The target was the DNA mismatch repair protein MutT from Actinomycetota, or possibly one domain of it: MSEQIVLAAGGIIRNNSNEFLVIHRSKYDDWSFPKGKLDHGEELEECALREVHEETGFYCELRDFLGTVAYVDRKGREKKVYYWQMKILDGYFQENSEVDAIDWLHKAQALEILSYSHDRELLTQISST

The starting antibody Fv, numbered sequentially along each chain, was: VH: EVQLVESGGGVVQPGRSLRLSCAASGFSFRFTYMHWVRQAPGKGLEWVAVITDVEGKTYYADSVKGRFTISRDNSKSTLYLQMNNLRAEDTAVYYCARGRVNTVTFPGSPFGDFDYWGQGTLVTVSS VL: QSVLTQPPSVSAAPGQKVTISCSGSSSNIGSYGVSWYQQLPGTAPKLLIYDNSKRQSGIPDRFSGSKSGTSATLGITGLQTGDEADYYCGTYDSSSNSAVFGGGTKLTVL

All structures and effects described here were computed, and none was confirmed by experiment.

Round 1 combined VH Phe106Val and Asp115Tyr in CDR-H3 and ranked far worse than the starting design, which remained the reference. Phe106 had packed against Leu122 and Gln125 on a target helix, while Asp115 had no steady contact. Valine may have been too short to replace the ring, but the variant gave no reliable pose, and neither mutation was tested alone.

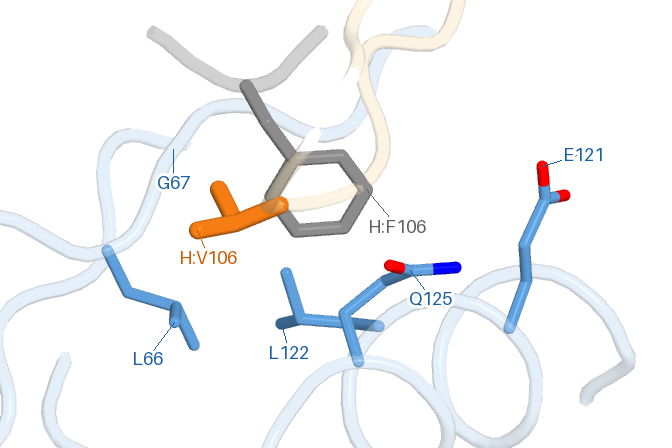
VH Phe106Val is overlaid on the earlier pose near target Leu66, Leu122 and Gln125, with the old side chain gray, the new one orange and target residues blue. Each close-up shows one of several predicted models, with close polar atoms joined by dashes; the text goes by what most predictions agree on, which may be fewer bonds.

In round 2, VH Val101Leu in CDR-H3 was predicted to stabilize the complex greatly. Valine had only grazed target Ile5 and Ala70, whereas leucine packed against Ala70 and Lys80, probably because its extra carbon bridged a gap. Hydrogen bonds also appeared between the backbones of VH Gly26 and target Glu3, and between VH Thr105 and target Thr68. This variant became the reference.

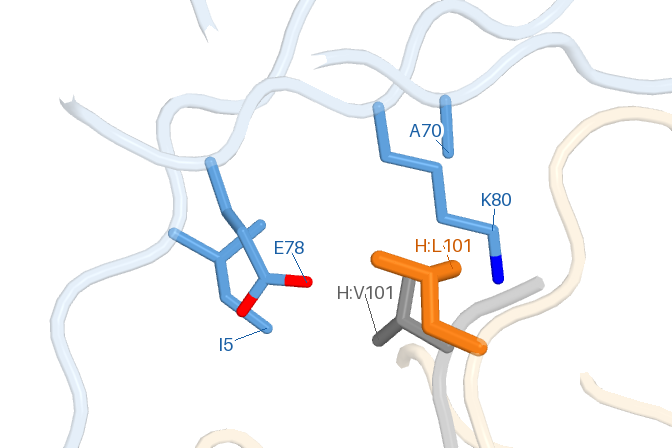
VH Val101Leu is shown with target Ile5, Ala70, Glu78 and Lys80.

Round 3 introduced VH Pro107Thr in CDR-H3, and the predicted effect was strongly negative. Proline had lightly touched target Phe65 and Leu66; threonine made no steady contact. Target Glu3 lost its hydrogen bond to VH Gly26 and its salt bridge to VH Arg98, and VH Val104 left target Leu122. Such scattered losses suggested that the mutation had altered how the loop sat. Proline was kept.

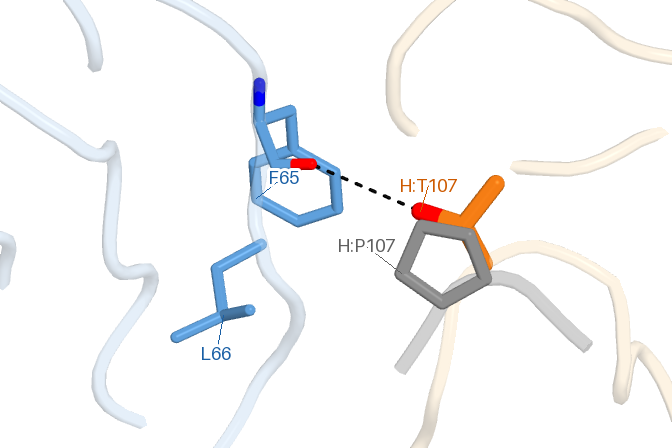
VH Pro107Thr is shown beside target Phe65 and Leu66.

Round 4 paired VH Glu55Lys in CDR-H2 with Leu101Phe and ranked far worse than the reference. No dependable pose emerged. A rigid ring may not have fitted where leucine lay against target Ala70 and Lys80, although the charge reversal at VH position 55, at the edge of target Phe65, could also have been responsible.

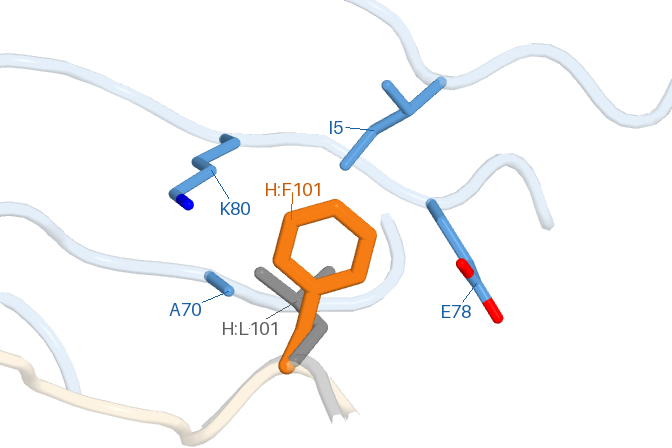
VH Leu101Phe is shown with target Ile5, Ala70, Glu78 and Lys80.

The CDR-H3 mutations of round 5, VH Val104Leu and Pro107Val, were predicted to destabilize the complex severely. Val104 had packed against target Glu121 and Leu122, but leucine merely brushed target Thr68. The pose shifted, placing VH Val107 on the target helix at His118 and Glu121. A new salt bridge from VH Arg100 to target Glu78 apparently did not make up for lost backbone hydrogen bonds to target Glu3 and Lys80.

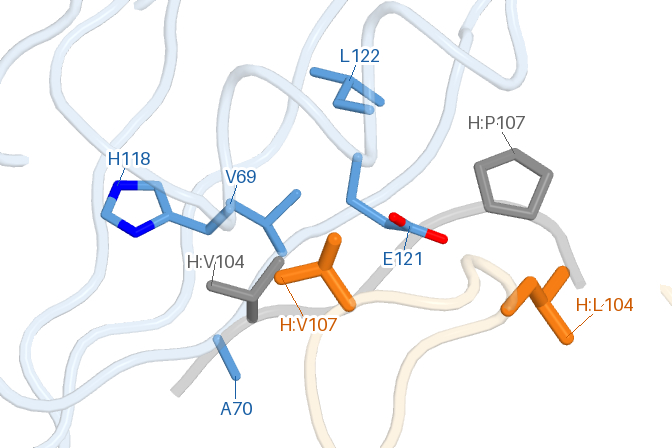
VH Pro107Val and Val104Leu are shown near target His118, Glu121 and Leu122, with the old binder overlaid on the new pose.

For round 6, VH Phe31Trp in CDR-H1 and Val54Thr in CDR-H2, the predicted effect was large and negative. Tryptophan preserved phenylalanine's packing on target Leu7, Leu44 and Tyr82 and its backbone hydrogen bond to Lys80. Threonine kept valine's contact with target Tyr82 but lost Phe65, and VH Thr105 lost a hydrogen bond to target Thr68. A hydroxyl may have suited this aromatic patch poorly, though strain from the larger ring could not be excluded.

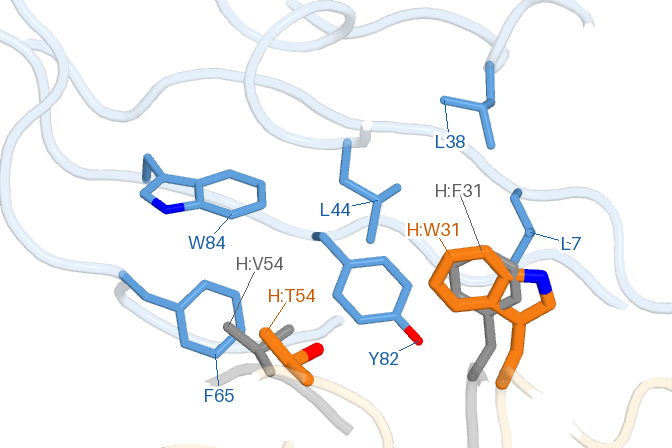
VH Phe31Trp and Val54Thr are shown with target Leu7, Leu44, Phe65 and Tyr82.

Round 7 tried VH Val104Ile with Pro107Trp, which ranked far worse. As in round 5, the pose moved and the enlarged residue 104 only skimmed target Thr68. Tryptophan occupied target Val69, Glu121, Leu122 and Gln125, while VH Phe31 lost its packing on target Tyr82. Both rounds suggested that a hydrophobic replacement at 107 could compete with residue 104 for the helix.

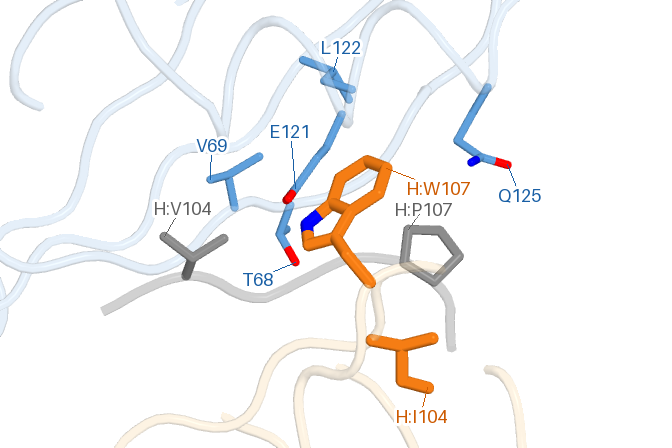
VH Pro107Trp and Val104Ile are shown near target Val69, Glu121, Leu122 and Gln125, with the old binder overlaid on the new pose.

In round 8, VH Arg30Glu in CDR-H1 and Thr103Trp in CDR-H3 had a negative predicted effect. Tryptophan retained the backbone hydrogen bond to target Ala70, added packing on Ser117 and His118, and hydrogen-bonded to Glu121. However, Arg30 had formed a salt bridge with target Glu43, and glutamate made no steady contact. Losing that charge pairing may have outweighed the new packing, but the mutations were not separated.

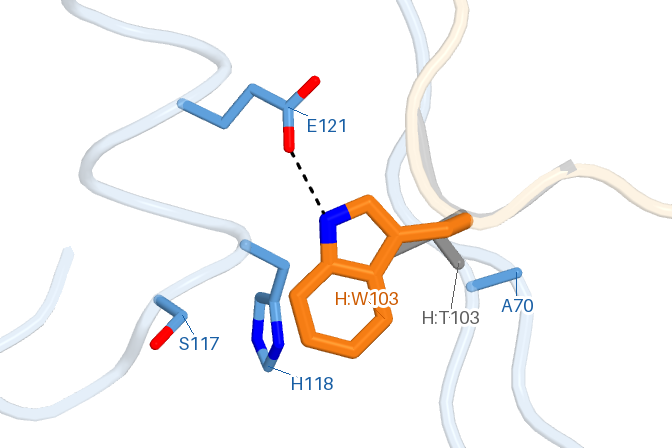
VH Thr103Trp is shown with target Ala70, Ser117, His118 and Glu121.

Round 9 brought together VH Phe31Arg and Val104Ile, a pair predicted to destabilize the complex greatly. The variant could not be placed with confidence. A charged side chain was plausibly a poor substitute for the ring among target Leu7, Leu44 and Tyr82, but isoleucine at 104 had also been part of the displaced variant in round 7.

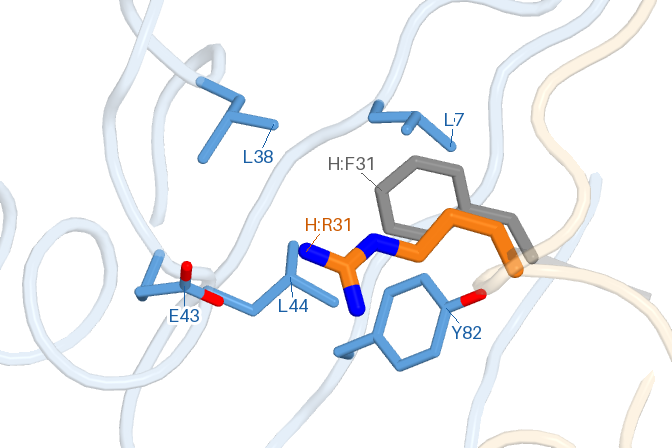
VH Phe31Arg is shown with target Leu7, Leu38, Leu44 and Tyr82.

With VH Thr105Asn and Phe106Met, round 10 ranked worse than the reference. Methionine extended phenylalanine's packing on target Gln125 to Leu66 and Leu122. Asparagine maintained the backbone pairing with target Thr68 but lost threonine's additional hydrogen bond to it, hinting that this bond mattered more than broader packing next door.

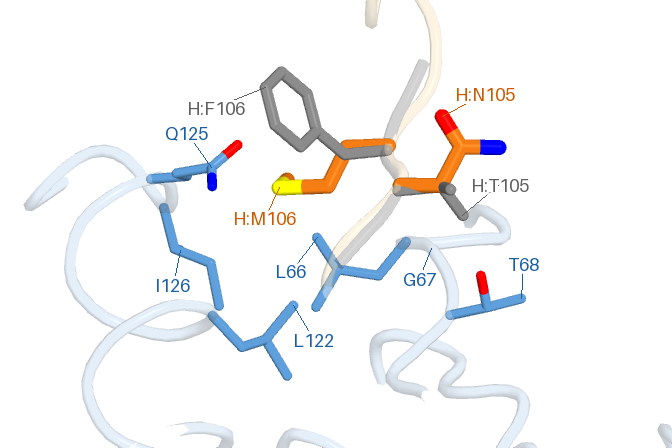
VH Phe106Met and Thr105Asn are shown with target Leu66, Thr68, Leu122 and Gln125.

Round 11 tested VH Glu55Ile and Thr105Gln, and the predicted effect was strongly negative. Isoleucine packed on target Phe65, which glutamate had hardly reached. Glutamine, like asparagine, kept only the backbone bond to target Thr68. The repeated loss suggested that threonine's short, hydroxyl-bearing side chain suited this strand better than an amide, although each amide came with a second mutation.

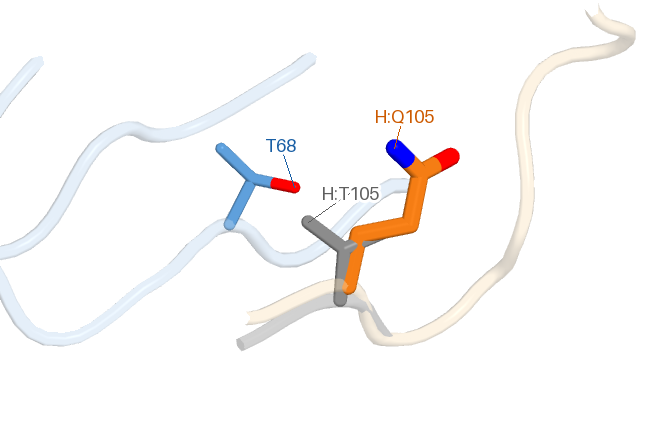
VH Thr105Gln is shown beside target Thr68.

In round 12, VH Tyr33Gln in CDR-H1 and Asn102Ala in CDR-H3 were together predicted to stabilize the complex. Neither residue at 33 engaged the target steadily, and both at 102 just brushed target Ala70, so the contacts did not explain the gain. Both mutations entered the reference.

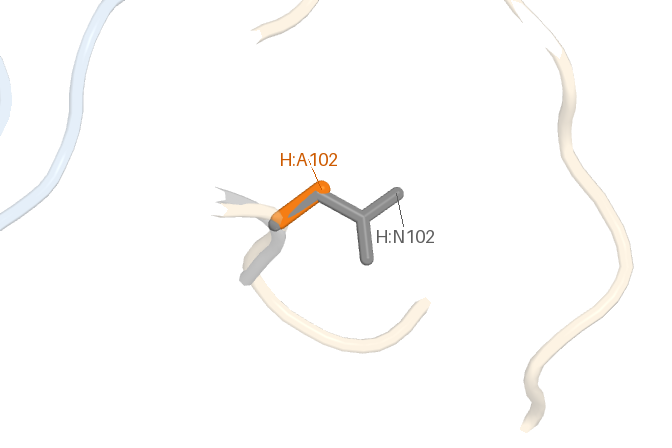
VH Asn102Ala is shown, with no target residue near enough to be drawn.

Round 13 combined VH Gly56Asn in CDR-H2 with Pro107Arg and ranked better. Position 56 had no steady contact before or after. Proline had packed on target Leu66, whereas arginine formed a backbone hydrogen bond with it. VH Thr105 gained a bond to the target Thr68 backbone, and VH Phe106 added packing on target Leu66 and Ile126. Proline lacks a backbone NH, so replacing it may have extended the strand pairing. Threonine had not achieved this in round 3, so an NH alone was evidently insufficient. Both mutations were carried forward, with their separate contributions unknown.

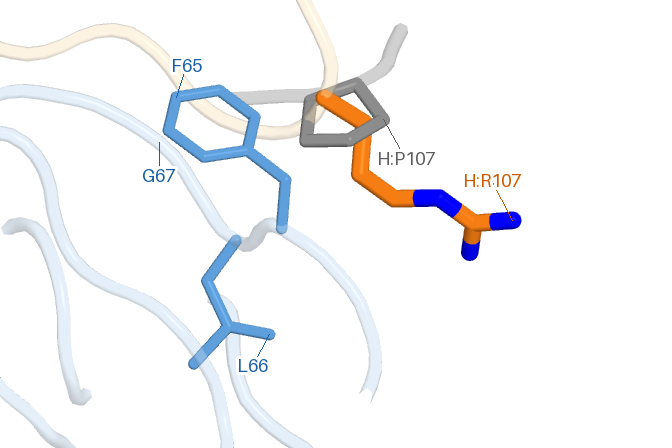
VH Pro107Arg is shown with target Phe65, Leu66 and Gly67.

Round 14 made the reversion VH Asn56Gly alongside Val104Asp and ranked far worse, leaving the reference unchanged. No trustworthy pose was found. Valine had packed against target His118, Glu121 and Leu122, where aspartate would probably have buried a negative charge beside a glutamate. Glycine at 56 had been compatible with earlier poses, making aspartate the likelier cause.

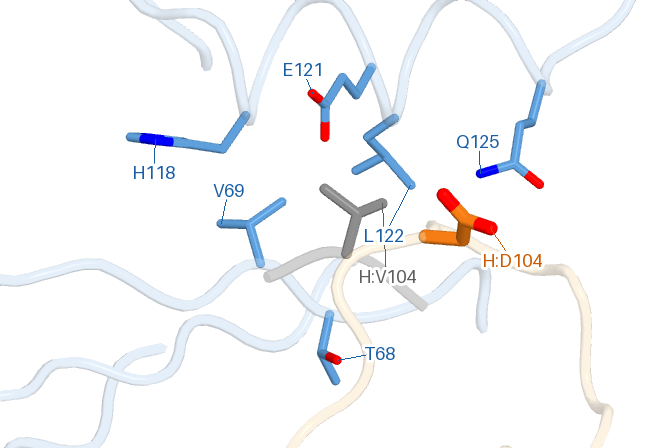
VH Val104Asp is overlaid on the earlier pose near target His118, Glu121 and Leu122.

The best design came from round 13 and ranked far better than the start, with a confidently predicted interface. It carried VH Tyr33Gln, Gly56Asn, Val101Leu, Asn102Ala and Pro107Arg, with VL unchanged: VH: EVQLVESGGGVVQPGRSLRLSCAASGFSFRFTQMHWVRQAPGKGLEWVAVITDVENKTYYADSVKGRFTISRDNSKSTLYLQMNNLRAEDTAVYYCARGRLATVTFRGSPFGDFDYWGQGTLVTVSS VL: QSVLTQPPSVSAAPGQKVTISCSGSSSNIGSYGVSWYQQLPGTAPKLLIYDNSKRQSGIPDRFSGSKSGTSATLGITGLQTGDEADYYCGTYDSSSNSAVFGGGTKLTVL

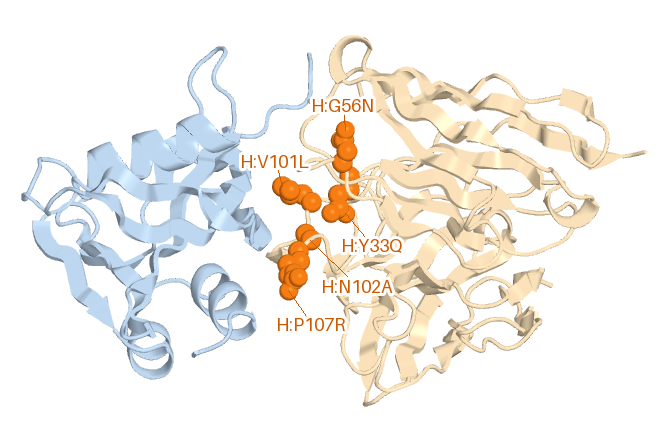
The final complex is shown with the target pale blue, the binder pale orange and the mutated side chains as orange spheres.

For this target, the predictions favored a CDR-H3 lying along an exposed strand, with the backbones of VH Thr103, Thr105 and Arg107 bonded to target Ala70, Thr68 and Leu66. Leucine at VH 101, against target Ile5, Ala70 and Lys80, was the only improvement isolated by a single mutation. The favored loop also had a small hydrophobic residue at 104 against the target helix, threonine's hydroxyl at 105, and a large hydrophobic residue at 106.

Elsewhere, the predictions favored keeping VH Phe31 among target Leu7, Leu38, Leu44 and Tyr82, and VH Val54 against target Phe65 and Tyr82. Salt bridges from VH Asp53 to target Lys80 and from VH Arg98 to target Glu3 supported this packing.

The changes to avoid, mostly inferred from paired mutations, were charge at VH 31 or 104, a hydroxyl at 54, amides at 105, and enlarging 104 while placing valine or tryptophan at 107. Threonine at 107 was unfavorable on its own. Added packing generally did not improve the prediction when an existing hydrogen bond or salt bridge was lost with it.